Antibody variants against copper resistance protein C

The target is bacterial copper resistance protein C: MSILNIRSFWTKLSALVVLFVGMSCQQALAHAHLKDQTPAENTTIETAPQAITLSFSERIELGFSQVKLIGPEKSAVKTGKLALDPETKTQLILPVEGQLVAGKYRVDWSVLSVDGHKTKGVYSFTVR

The starting antibody Fv, with heavy (H:) and light (L:) chains each numbered sequentially, is: VH: QITLKESGPTLVKPTQTLTLTCTFSGFSLATSYVINSWIRQPPGKALEWLASILGDDDKRYNPSLKSRLTVTKDTSKNQVVLTMTNMDPVDTATYYCARRDEYDRVYWGQGTLVTVSS VL: DIQMTQSPSSLSTSVGDRVTITCRASQDIIDILAWYQQKPGKAPKLLIYDASKLASGVASRFSGSGSGTDFTFTISSLQPEDVATYFCQQLYNPPSTFGQGTKLEIK

The two are predicted to dock like this:
């Protein structure tokens, strides 16, 4: 094992790390992805939540974003006005108004990050 | 250096359709994920947001004007186009295009005054 | 729609004076508010974003504060080149809306 090969690898690795860090910062600013949610995906809860929360990797443009809560058998669910968490502006908060019947719920989300890039997704949770 | 330039007619008769073009230099609409907006300012009055077009070609319109507005993007010409139907003298204003980047910098064109009269 | 009420509508003061302009939003917009400077015949120039953050290349004599519904823009020491109209803008929820402006003059 040559010392020159180790130094060359380290030098190339350092250059790749610097480039990757720079690319990662640009992509983090370019794309929002869902980091966490409450209620969590694929969980069963006993108590209806007061709100659905979605936490993202980047700041979200509220007015160009949507969160829909769909009840069992595509039933309508009464929700309040979608809001942003004031501290980070990376969390969407959808107030739940009224009781949730037992069954499987779907959350459809579409968000615009402040850099103009849109992302969307779907997840589910269950109320017992 | 990023610049935006509005072009189109400066005089329009009532009921006619206004078409304004914003031409971008210093970046490419084909490769940029940014918000491009149209904003107007009637003489001596506040600015009014009209429409925005997003990086994925999604569009947003001011609800009070939505039935009259269309915004499109032509990436081959590096242009954003605003169409506003059924012009009225109250629509007399300076029309701006604007762009916000991911670093919260905002770029405005110089604006074009559009007068609507008989 | 979120209405932005700006005051005063005009202000006349002396070079070196502190200038204060306010905006009130008709509903909570957190701190998602911008301040612009507009000189005659020119497009607006962004000065402050997120209520308090200075835009790139903007002089440090400009500042902003506030959250919720009440916002303040300040020029710590007025310079001759600061003669302009100043606007606030909310970007919290569409349609994005602007204050009616404050015309700033020097005595």

All structures and binding effects here are computed rather than measured, and may be mistaken.

1. Changing D to W at position H:58, in CDR-H2, is predicted to destabilize the complex greatly. The aspartate forms a salt bridge with target K118 (target residues carry no prefix), whereas the tryptophan design cannot be placed reliably on the target. Lost charge pairing, added bulk or both may be responsible. The start remains the incumbent, the best design so far.

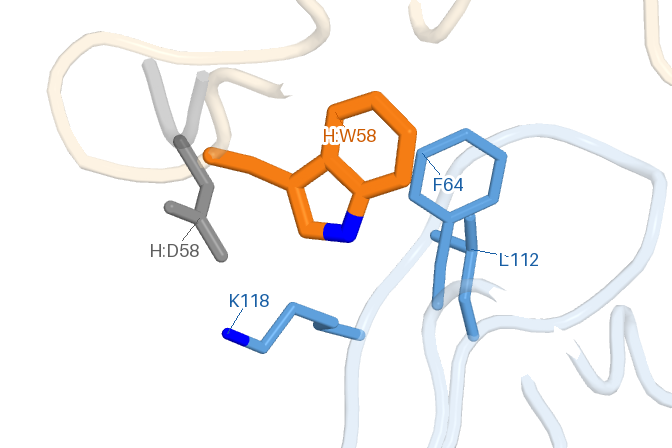
D (gray) to W (orange) at H:58, overlaid on the earlier pose, with target F64, L112 and K118 in blue. These views use one predicted model apiece and draw its polar contacts as dashes; only those that persist from model to model count as bonds in the text.

2. With P to L at position L:94, in CDR-L3, the modelled interface improves greatly. Both residues rest against G63 and F64, but the larger, more flexible leucine may fit this patch better. Elsewhere, H:I35 now meets L112, H:S52 meets F64 and L:N93 meets L62, while L:Q27 loses its hydrogen bond to K81. This design becomes the incumbent.

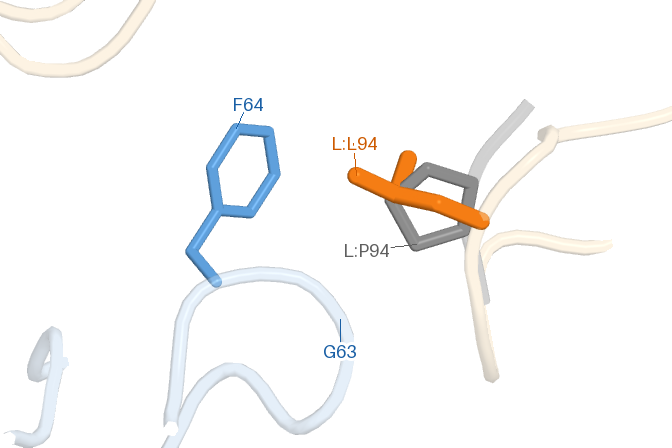
P to L at L:94, with target G63 and F64.

3. The design with Y to K at position L:92, in CDR-L3, is far inferior by the score. Tyrosine lies against L62 and L84 and hydrogen-bonds to the L84 backbone. With lysine, no dependable binding geometry emerges. A charged, flexible side chain is probably a poor substitute for a ring beside two leucines, and tyrosine stays.

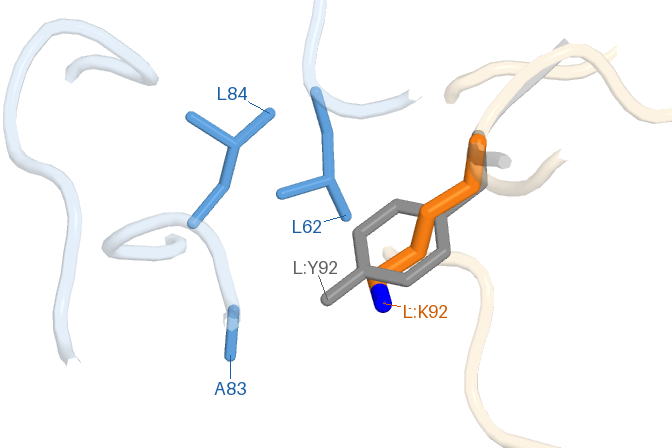
Y to K at L:92, overlaid on the earlier pose, with target L62, A83 and L84.

4. After I to Y at position L:30, in CDR-L1, the modelled interface deteriorates sharply. Isoleucine touches L84, P86 and K89, while tyrosine keeps only P86. A larger side chain need not pack more extensively, and the flat ring seems to match this surface poorly. The incumbent stands.

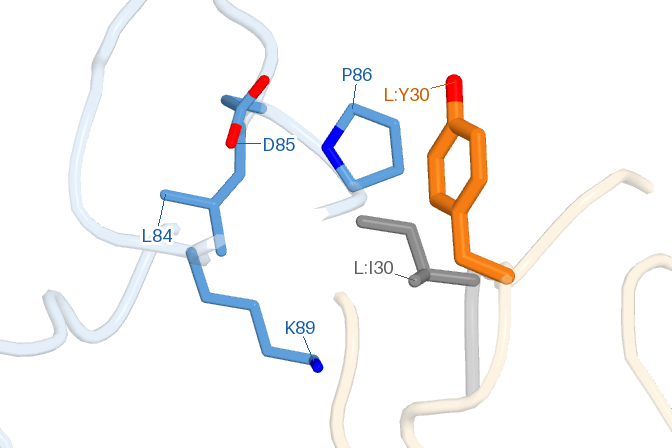
I to Y at L:30, with target L84, D85, P86 and K89.

5. Changing Y to T at position H:33, in CDR-H1, leaves the design about level by the score. Tyrosine only grazes G116, and threonine, in a different binding pose, grazes G116 and H117. Such light contact suggests there is little to lose here. The change is not kept.

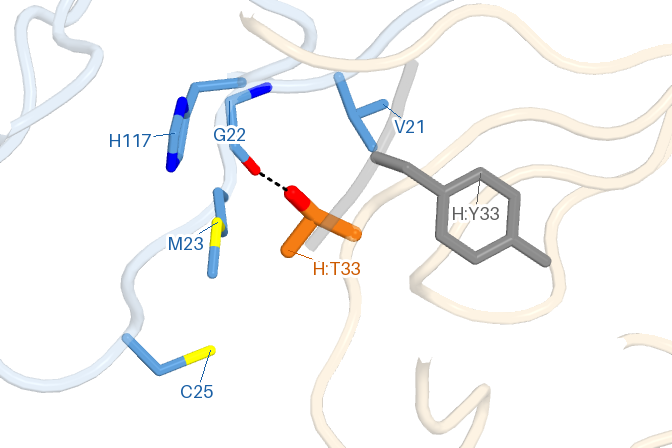
Y to T at H:33, with the old binder overlaid on the new pose and target V21, G22, M23, C25 and H117 shown.

6. The change G to Y at position H:55, in CDR-H2, is predicted to stabilize the complex. Glycine has no consistent target contact. Tyrosine lies against H117 and hydrogen-bonds to the K118 backbone as the pose shifts. These contacts may help, but replacing flexible glycine could also simply steady the loop. This design becomes the incumbent.

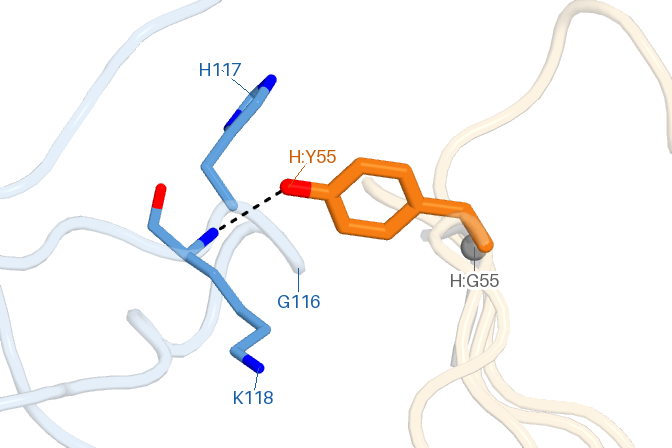
G to Y at H:55, with the old binder overlaid on the new pose and target G116, H117 and K118 shown.

7. With Y to R at position H:33, predicted stability is essentially unchanged. In this incumbent, tyrosine sits against G116 and H117. Arginine does too, adding a hydrogen bond to H117. The pose shifts, H:Y103 gains V114 and L:I30 loses K89, so gains and losses may cancel. Tyrosine is retained.

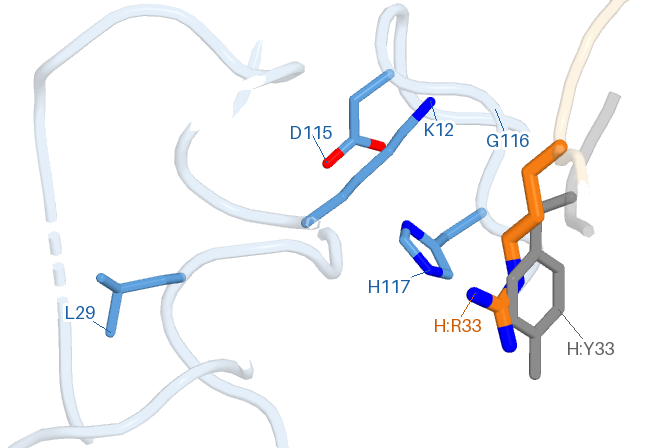
Y to R at H:33, with target residues including D115, G116 and H117.

8. A design carrying I to T at position L:32, in CDR-L1, is inferior by the score. Isoleucine presses against K89, which the smaller, polar threonine scarcely reaches. Lysine's long hydrocarbon stem plausibly favors a nonpolar neighbor. In the shifted pose, H:E102 meets D115, but L:I30 loses L84 and L:K53 approaches the similarly charged R59. The change is dropped.

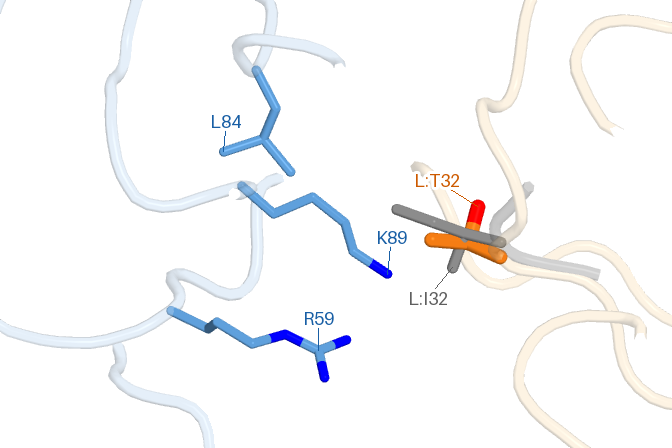
I to T at L:32, with target R59, L84 and K89.

9. Changing I to V at position L:30 is predicted to destabilize the complex. Valine, one carbon smaller, keeps P86 and K89 but loses L84, and a shift again brings L:K53 near R59. Both valine and tyrosine give up L84, suggesting that isoleucine's particular reach and shape matter. Isoleucine stays.

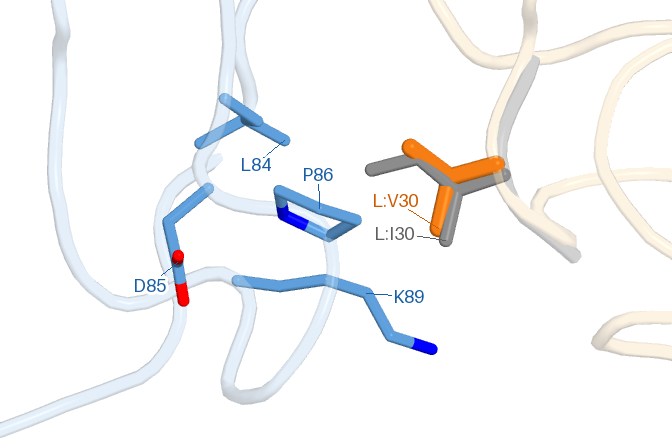
I to V at L:30, with target L84, D85, P86 and K89.

10. With N to F at position L:93, in CDR-L3, the modelled interface deteriorates. Phenylalanine keeps asparagine's contact with L62 and adds K81. As the pose moves, H:Y55 and H:D56 settle against K118 and H:E102 against D115, while L:I30 loses K89. These contacts, mostly gains, do not readily explain the result. The incumbent stands.

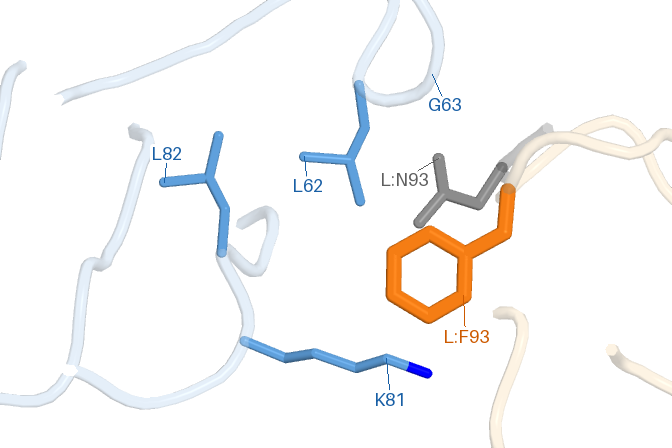
N to F at L:93, with target L62, G63, K81 and L82.

11. The design with R to K at position H:100, in CDR-H3, roughly ties with the incumbent by the score. Either residue forms a salt bridge with E61, despite a shift in pose. Positive charge appears to matter more than the group carrying it. Arginine is retained.

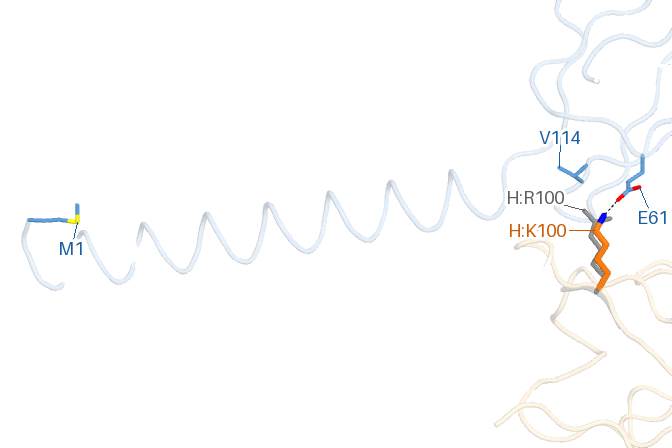
R to K at H:100, with target M1, E61 and V114.

12. Changing D to K at position H:101, in CDR-H3, gives a design that is superior by the score. Aspartate has no persistent target partner, whereas lysine hydrogen-bonds to the D115 backbone, and H:Y103 gains contact with V114. Longer reach and a positive charge near an acidic residue may both contribute. This design becomes the incumbent.

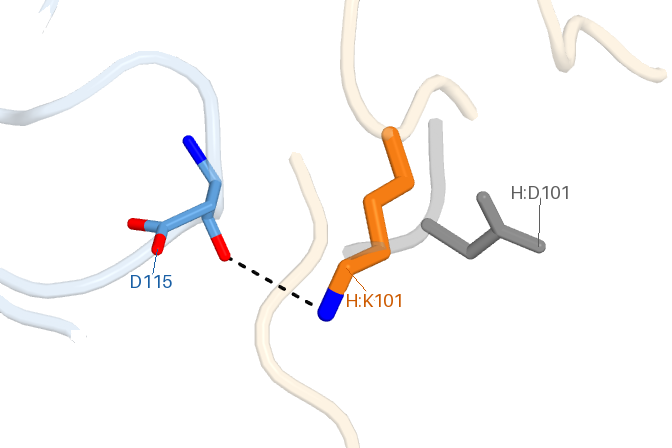
D to K at H:101, with target D115.

13. After Y to S at position H:55, the modelled interface is about as good as before. Tyrosine's hydrogen bond to the K118 backbone disappears, and serine merely brushes G116. The gain in design 6 may therefore owe more to replacing glycine than to the ring or that bond. Tyrosine is carried forward.

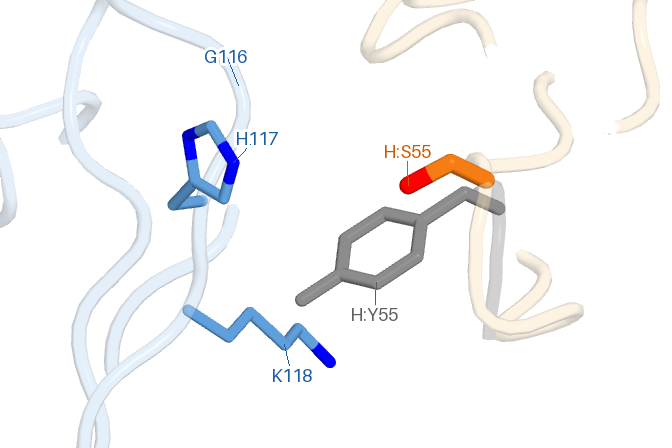
Y to S at H:55, with target G116, H117 and K118.

14. The change L to I at position H:54, in CDR-H2, has little effect on predicted stability. Both isomers nestle against F64 and L112, so this patch seems to accept either branching pattern. Added packing between H:D58 and K118 brings no evident benefit, and leucine stays.

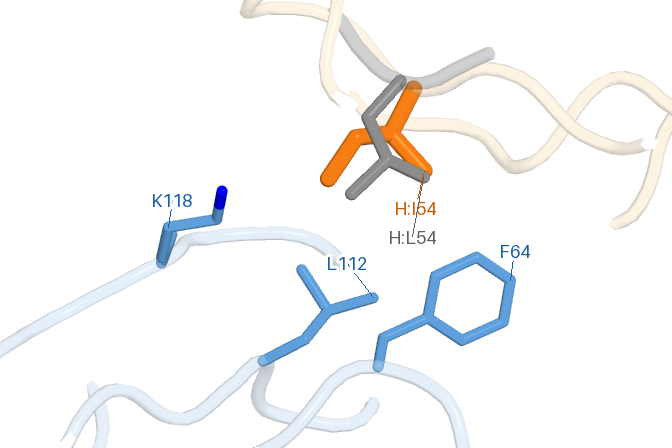
L to I at H:54, with target F64, L112 and K118.

The best overall is design 12, far superior to the start by the score and with a confidently modelled interface. It combines P to L at position L:94, G to Y at position H:55 and D to K at position H:101.

Its sequence is: VH: QITLKESGPTLVKPTQTLTLTCTFSGFSLATSYVINSWIRQPPGKALEWLASILYDDDKRYNPSLKSRLTVTKDTSKNQVVLTMTNMDPVDTATYYCARRKEYDRVYWGQGTLVTVSS VL: DIQMTQSPSSLSTSVGDRVTITCRASQDIIDILAWYQQKPGKAPKLLIYDASKLASGVASRFSGSGSGTDFTFTISSLQPEDVATYFCQQLYNLPSTFGQGTKLEIK

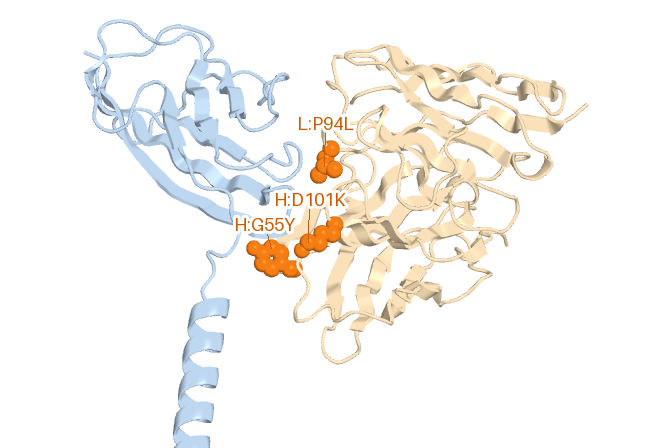
The whole final complex, with the target pale blue, the binder pale orange and side chains that differ from the start as orange spheres.

Against this target, the predictions favor closely fitted nonpolar side chains: leucine at L:94 against G63 and F64, tyrosine at L:92 against L62 and L84, isoleucines at L:30 and L:32 along the L84 to K89 loop, and leucine or isoleucine at H:54 against F64 and L112.

They also favor complementary charges, with aspartate at H:58 for K118, arginine or lysine at H:100 for E61, and lysine at H:101 near D115. Salt bridges from H:D56 to K118, L:D31 to K89 and L:D50 to R59 follow the same pattern, though these positions are untested. H:55 does well with tyrosine or serine in place of glycine, and H:33 tolerates quite different residues.

The predictions argue against tryptophan at H:58, lysine at L:92, tyrosine or valine at L:30, threonine at L:32 and phenylalanine at L:93.